# Mutating a minibinder against a bacterial Nudix hydrolase domain-containing protein

The target is a bacterial Nudix hydrolase domain-containing protein.

Target sequence: MGSYLPDDELREFIATLPTRRLASAAVIRDENGRVLAVEPNYKDGWTLPGGTVEAGEDPRTGCFREVVEEVGLHLPEGRLIAVTHGVSMGMWGDSVSFLYDGGRVPSDTPITVQEEELLSYRWVAPEDLETVMSPGMAAHLRAAIEALESGTVVERVMDGGSRS

Starting binder: MATLHIEKEGDKYRLVIAFSILDIDVYVFDSEEELLDFIEEYLENSRYGYEDDDIEEFIEELKERLDDEEINIVNAVVGKRDGEGTLEVIN

Predicted structure:
Amino acid sequence: MGSYLPDDELREFIATLPTRRLASAAVIRDENGRVLAVEPNYKDGWTLPGGTVEAGEDPRTGCFREVVEEVGLHLPEGRLIAVTHGVSMGMWGDSVSFLYDGGRVPSDTPITVQEEELLSYRWVAPEDLETVMSPGMAAHLRAAIEALESGTVVERVMDGGSRS
Amino acid sequence: MATLHIEKEGDKYRLVIAFSILDIDVYVFDSEEELLDFIEEYLENSRYGYEDDDIEEFIEELKERLDDEEINIVNAVVGKRDGEGTLEVIN
């Protein structure tokens, strides 16, 4: 058999197809509707427990794996509540982020953050989201909480917030 | 470390600040001045404690790149590298 390998041509073609990086995170709420946020050591500010979806892993599995790793919580894997598309993100390329319902957790539950990446955690009241989170994250969370309360799923594209 | 991606879009400026795939913020500004003022304030408020002179030099370099009509995209890296603050335009 000669070296006419459709596999090489197929591999080259597949390598030309656009890709998206996937991330997922959980919306975990306490008895008062406050959202669990974590303080990463790699940025100023707050985010949700979550991270990059690994190869061979679905976003829900990745979400709740990160929840265990980052905040030590073993939660029922809830439903999808939000999908956000990132386009034209520079060096990071395009992305899709997924938010899942992490359910309710009492606010006095012991939480130990993963010290390699996180400095602390806090429970954030819904009315304080825009003060604590970046504008993009706050908008994403606001929409996700509404979808969670109404039994729907929200889909959005990152459109930016104006600042001065 | 975070990446900054600045793209000229008609009369507007799109800024992407990305720390990870999960932590990405997108901002849109009506002018170069508003964009640069935002970035300067962002760096001034950082817990990494960048020196004022370093911020000033970084902003001037961004301005030089953005004032060039042939340049539509500017990328940069900011944050701590090996325990020291880094402010570097990379294109």
């Amino acid at each position: 058999m000669g070296s006419y390998l459709p596999d090489d041509e197929l591999r080259e073609f597949i390598a030309t197809l656009p890709t998206r990086r996937l991330a997922s995170a959980a919306v975990i709420r306490d008895e008062n509707g406050r959202v669990l946020a974590v303080e990463p050591n790699y940025k100023d500010g707050w985010t949700l427990p979550g991270g990059t979806v690994e190869a061979g892993e679905d976003p829900r599995t990745g979400c709740f794996r990160e929840v265990v790793e980052e905040v030590g919580l073993h939660l029922p894997e809830g439903r999808l509540i939000a999908v956000t598309h990132g386009v034209s993100m520079g060096m990071w390329g395009d992305s899709v982020s997924f938010l899942y319902d992490g359910g309710r957790v009492p606010s006095d539950t012991p939480i130990t953050v993963q010290e390699e990446e996180l400095l602390s955690y806090r429970w954030v009241a819904p009315e304080d989201l825009e003060t604590v989170m970046s504008p993009g994250m706050a908008a994403h969370l606001r929409a996700a909480i509404e979808a969670l309360e109404s039994g729907t799923v929200v889909e959005r594209v990152m459109d930016g917030g104006s600042r001065s | 470390m975070a990446t900054l991606h600045i793209e000229k879009e008609g009369d507007k400026y799109r800024l992407v600040i990305a720390f990870s795939i999960l932590d990405i913020d997108v901002y849109v500004f009506d002018s170069e001045e508003e964009l640069l003022d935002f970035i300067e304030e962002y760096l001034e408020n950082s817990r990494y404690g960048y020196e004022d002179d370093d911020i000033e030099e970084f902003i001037e370099e961004l301005k030089e790149r953005l004032d060039d009509e042939e340049i539509n995209i500017v990328n940069a890296v900011v944050g701590k590298r090996d325990g020291e603050g880094t402010l570097e335009v990379i294109n």

Nothing here was measured: all structures and effects on binding are computed predictions.

## E to D at position 7, S to V at 20, L to G at 22, D to S at 23

Relative to the starting design, our first template, predicted binding deteriorates. Binder loop residue L22 rests against target A23, A25 and G50, whereas glycine only grazes A23. Next door, serine hydrogen-bonds to target K43 but gives up the aspartate's salt bridge and its bonds to target Y42 and T47. Either loss could matter.

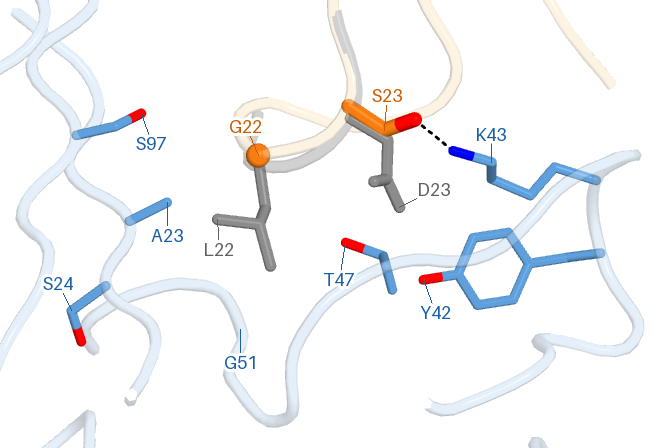
L to G at position 22 and D to S at 23 near target A23, K43 and T47, with old side chains gray, new ones orange and target residues blue. Each close-up shows one of several predicted models, with close polar atoms joined by dashes; only those that persist from model to model count as bonds in the text.

## F to D at position 19, I to L at 21, F to D at 29

With these mutations, the complex is predicted to form about as readily, and the template stays. The binder keeps touching target K43, R21, A23 and W92, while the mutated positions let go of Y42, S95 and R163. Those contacts may be dispensable, or offset by new ones near the target's C terminus.

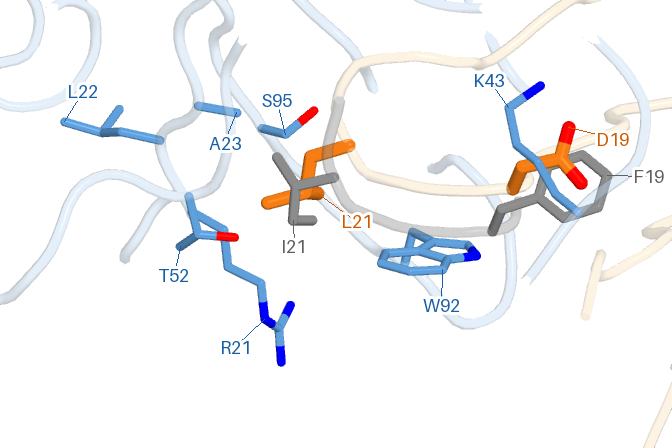
I to L at position 21 and F to D at 19, with target R21, K43 and W92.

## F to Q at position 19, L to F at 22, D to G at 25, V to H at 26

Here the mutations lower modelled binding. Binder F22 reaches further, to target S97, L99 and M137, but the third strand loses its hydrogen bonds from positions 25 and 26 to target S134 and G161. The binder also shifts, so the ring's extra contacts need not mean a better fit.

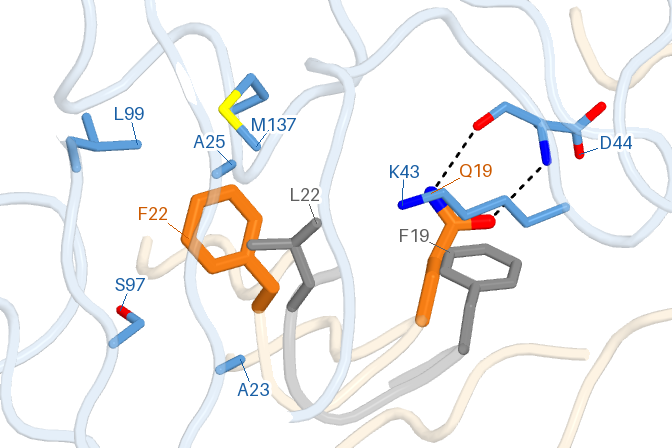
L to F at position 22 and F to Q at 19, with target A25, K43, L99 and M137.

## M to G at position 1, D to N at 25, V to Y at 28, Y to F at 42

As for this set, the binder ends up with better predicted binding, and it becomes the template. Binder G1 makes a backbone hydrogen bond with target Y42. Binder N25 keeps the bond to target S134 and adds one to the G136 backbone, while positions 28 and 42 make little or no contact. Nearby, binder L22 and D23 pick up target H140, S134 and M137. Better seating against this helical region is plausible, though no mutation is isolated.

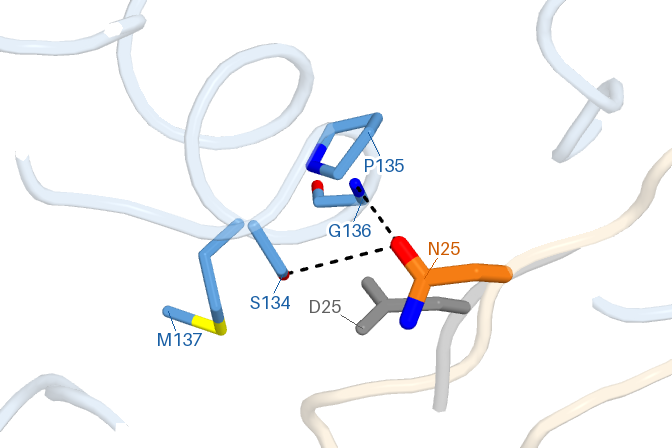
D to N at position 25, beside target S134 and G136.

## H to L at position 5, F to Y at 29, R to N at 47

Computed binding for this variant shows a large loss against the new template. Binder position 5 still touches target G90, and 29 stays off the interface. The clearest change is in the loop at 47, where the short, neutral asparagine loses arginine's salt bridge to target D44 and its bond to the K43 backbone.

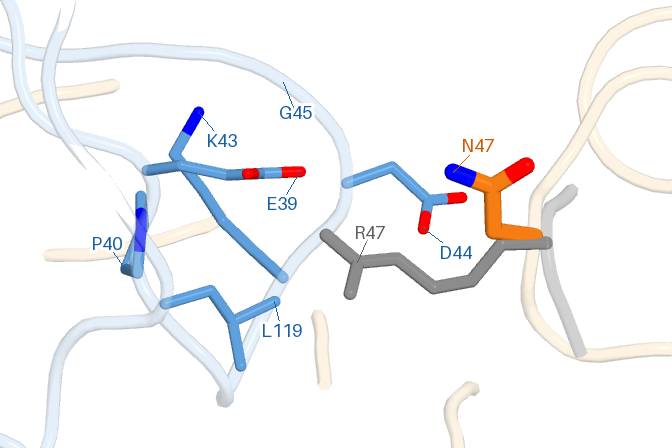
R to N at position 47, with target E39, K43 and D44.

## F to R at position 19, D to S at 23, S to R at 46, R to Y at 47

Against the template, predicted binding deteriorates sharply. The binder cannot be placed reliably, so its new contacts are unknown. The mutations remove the salt bridges from binder D23 to target K43 and from binder R47 to target D44, and the added arginines apparently do not compensate.

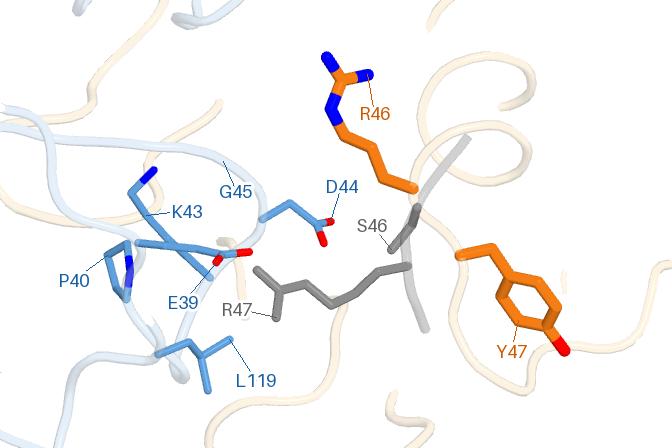
R to Y at position 47 and S to R at 46, overlaid on the template's pose near target E39, K43 and D44.

## G to M at position 1, Y to F at 13, N to D at 25, E to D at 70

If the binder takes these mutations, its complex is expected to form less readily. Restoring methionine loses the backbone bond to target Y42, and binder L22 and D23 release target H140, S134 and M137. Binder D25 hydrogen-bonds just as the asparagine does, so those bonds do not explain the result. Positions 13 and 70 make no lasting contact.

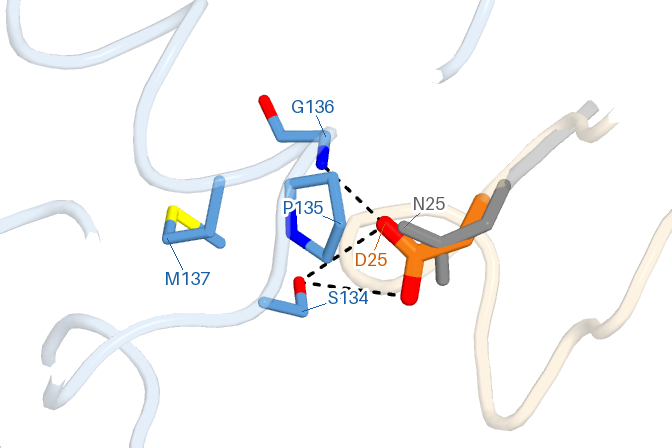
N to D at position 25, with target S134 and G136.

## F to L at position 19, N to Y at 25, Y to F at 48

Here predicted binding drops. Binder L19 still meets target K43, and F48 leans on target K43 and D44. Tyrosine at 25 keeps target S134 but loses the G136 backbone. Its bulk may unsettle the neighbouring binder residues, which lose target H140 and M137.

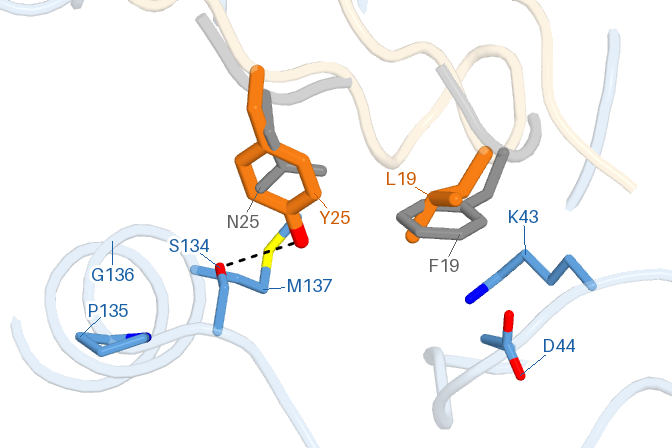
N to Y at position 25 and F to L at 19, with target K43, S134 and G136.

## H to N at position 5, L to Y at 22, N to Y at 25, R to Q at 47

As for this combination, modelled binding ends up far worse, with no dependable placement. Tyrosines replace smaller residues facing target A23, A25 and G136, and glutamine removes the charge paired with target D44. Crowding and lost attraction are both reasonable guesses.

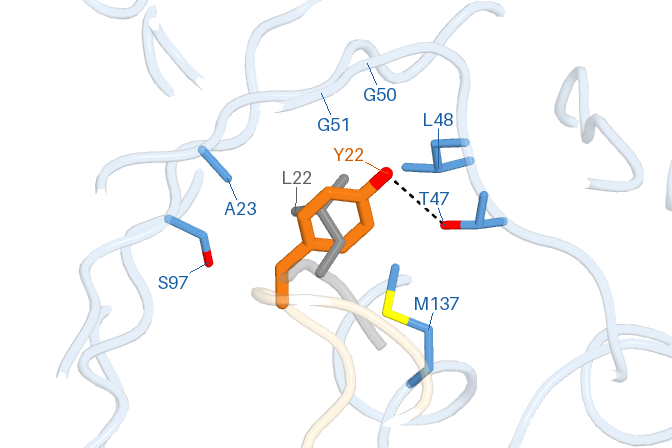
L to Y at position 22, with target A23, G50 and M137.

## L to G at position 22, V to A at 26, A to H at 76

The prediction for this variant is a large loss of binding, and its orientation is uncertain. In the template, binder L22 covers target A23, A25 and G50, and V26 lies against target M89 and D159. Trimming both probably strips away hydrophobic packing. What histidine does near target M91 is unresolved.

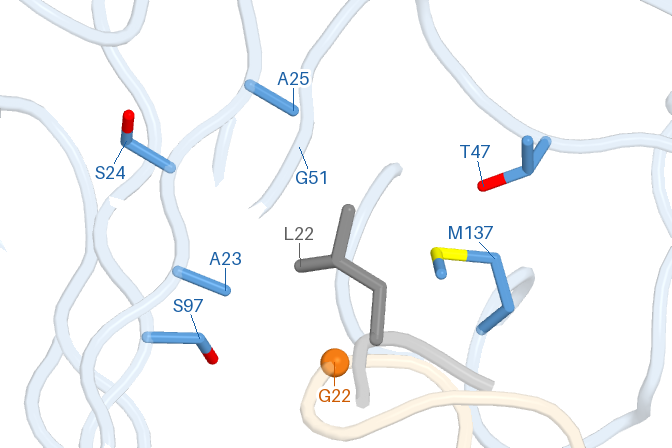
L to G at position 22, with target A23, S24 and A25.

## S to D at position 20, N to D at 25, G to N at 85

Relative to the template, computed binding deteriorates. Binder D20 gains a salt bridge to target K43, D25 retains the asparagine's hydrogen bonds, and position 85 stays off the interface. Apart from a lost bond between binder S46 and target D44, the contacts explain little. Clustering acids around binder D23 may be costly.

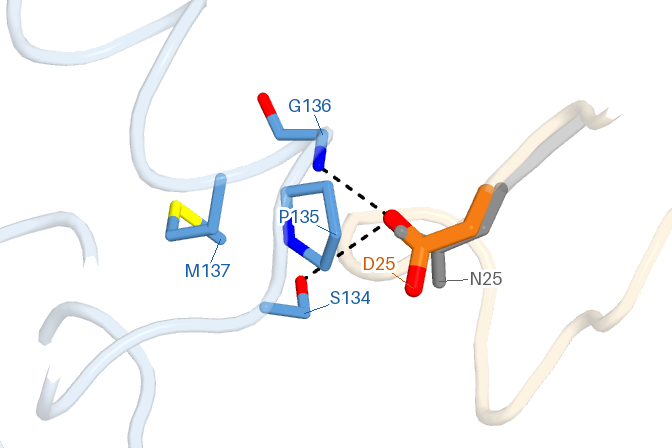
N to D at position 25, alongside target S134 through M137.

## V to L at position 16, F to M at 19, Y to F at 28, F to Y at 29

With these mutations, the complex is predicted to form less readily. On the binder's second strand, L16 and M19 preserve contact with target M89 and K43, while neither new aromatic holds the target. The cost may be indirect, since binder R14, L22 and I24 lose target V87, H140 and W92, respectively.

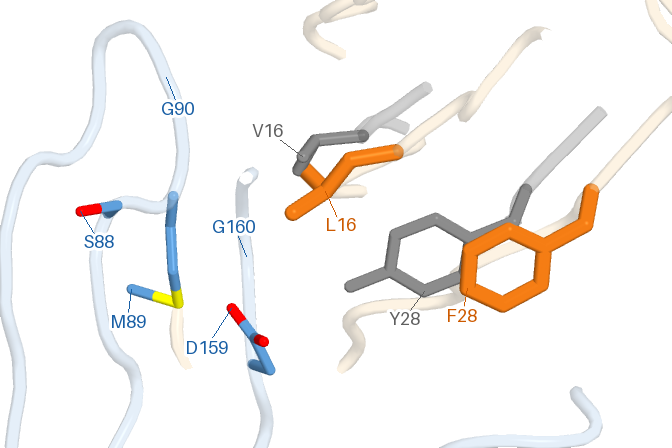
V to L at position 16 and Y to F at 28, with target M89 and D159.

## F to Y at position 19, I to H at 21, D to Y at 23

Here modelled binding falls steeply, leaving no trustworthy pose. Histidine puts a polar ring where binder I21 sits against target R21, A23 and W92. Tyrosine at 23 cannot reproduce the salt bridge to target K43. Either could disrupt this closely engaged turn.

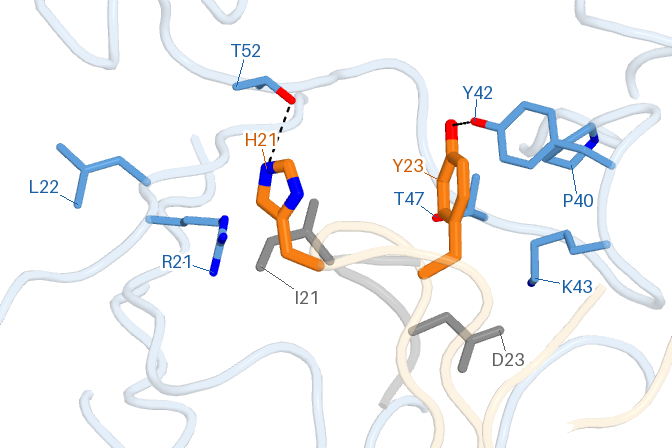
I to H at position 21 and D to Y at 23, with target R21, Y42 and K43.

## A to Y at position 18, L to M at 22, Y to W at 28, Y to L at 48

As for these mutations, the binder is predicted to bind worse. Its M22 retains only target A23. Tyrosine at 18 touches target W92 as alanine does, but binder I21 and I24 lose that tryptophan, perhaps because the larger ring intrudes. Positions 28 and 48 remain marginal.

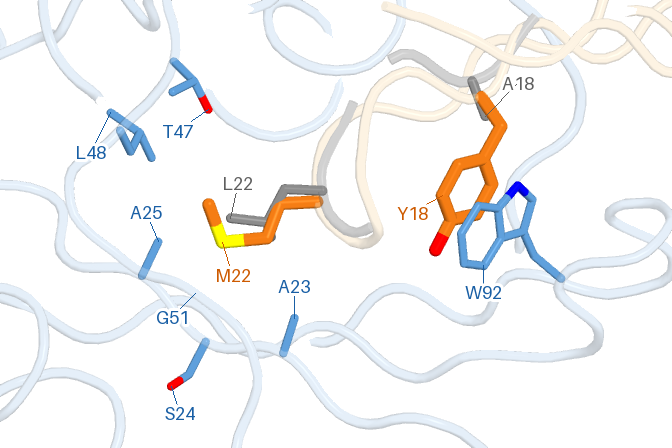
L to M at position 22 and A to Y at 18, with target A23, A25 and W92.

## F to Y at position 19, L to M at 22, D to N at 23

For this variant, computed binding shows a large loss. Binder Y19 stays on target K43, and M22 touches target A23, S24, A25 and S97 but loses the backbone bond to H140. Asparagine at 23 keeps target S134 while losing M137 and the K43 salt bridge. Since it nearly matches aspartate in shape, the missing charge is a likely contributor.

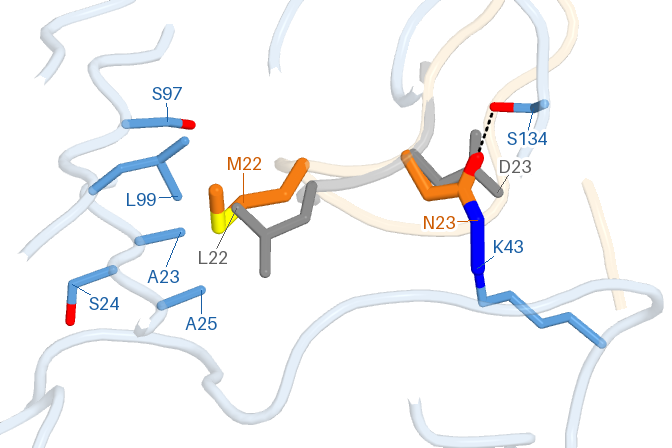
L to M at position 22 and D to N at 23, with target A25, K43 and S134.

## Y to F at position 13, I to M at 24, D to E at 52

Relative to the template, predicted binding improves, and these mutations are kept. Of the three positions, only 24, on the third strand, steadily touches the target. Methionine meets the same target residues as isoleucine, M89, W92 and M158, and its flexible, unbranched chain may fit them better. Binder T3 also regains target W92 while leaving M91. A contribution from the other two mutations cannot be excluded.

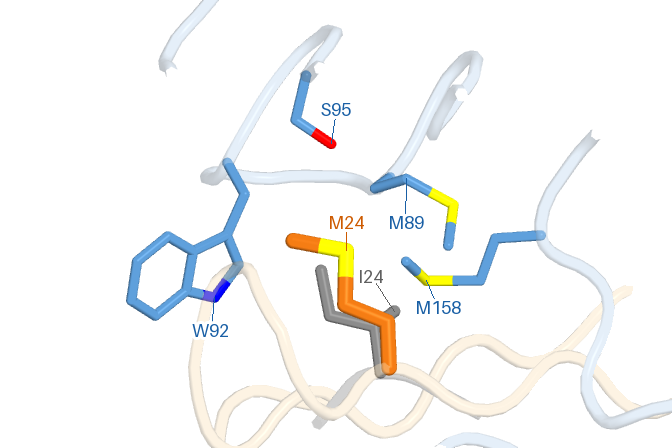
I to M at position 24, among target M89, W92 and M158.

## The final design and what the target wants

This last variant is the best overall, with far better predicted binding than the start. It carries M to G at position 1, Y to F at 13, I to M at 24, D to N at 25, V to Y at 28, Y to F at 42 and D to E at 52.

Final binder: GATLHIEKEGDKFRLVIAFSILDMNVYYFDSEEELLDFIEEFLENSRYGYEEDDIEEFIEELKERLDDEEINIVNAVVGKRDGEGTLEVIN

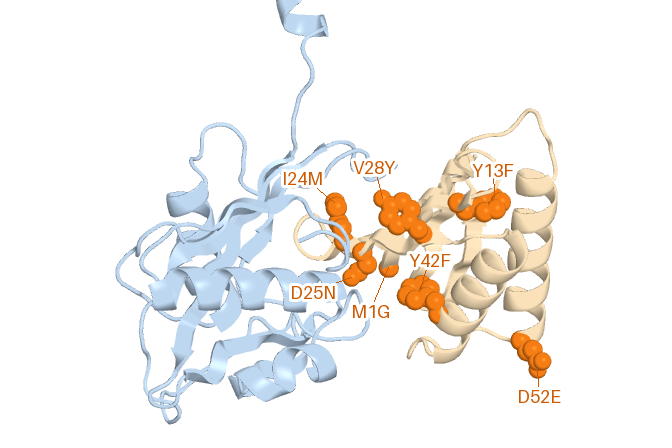
The final complex, target pale blue and binder pale orange, with side chains that differ from the start as orange spheres.

Because mutations always come in groups, preferences at single positions are inferences. The predictions favor an interface built around binder positions 21 to 26. Position 21 suits an aliphatic residue against target R21, A23 and W92, and 22 suits leucine over target A23 and A25. Methionine at 24 and valine at 26, supported by binder V16 and A18, cover the hydrophobic patch around target M89 and W92. Asparagine at 25 offers a small, neutral partner for the target's G136 backbone, and glycine at 1 accompanies a backbone bond to target Y42.

The predictions also favor complementary charges: aspartate at binder position 23 for target K43, and arginine at 47 for target E39 and D44. Every variant that replaces binder L22, D23 or R47 has weaker predicted binding. The changes to avoid are therefore removing those charges, substituting that leucine, and putting a bulky ring at 25, even when a replacement makes new contacts.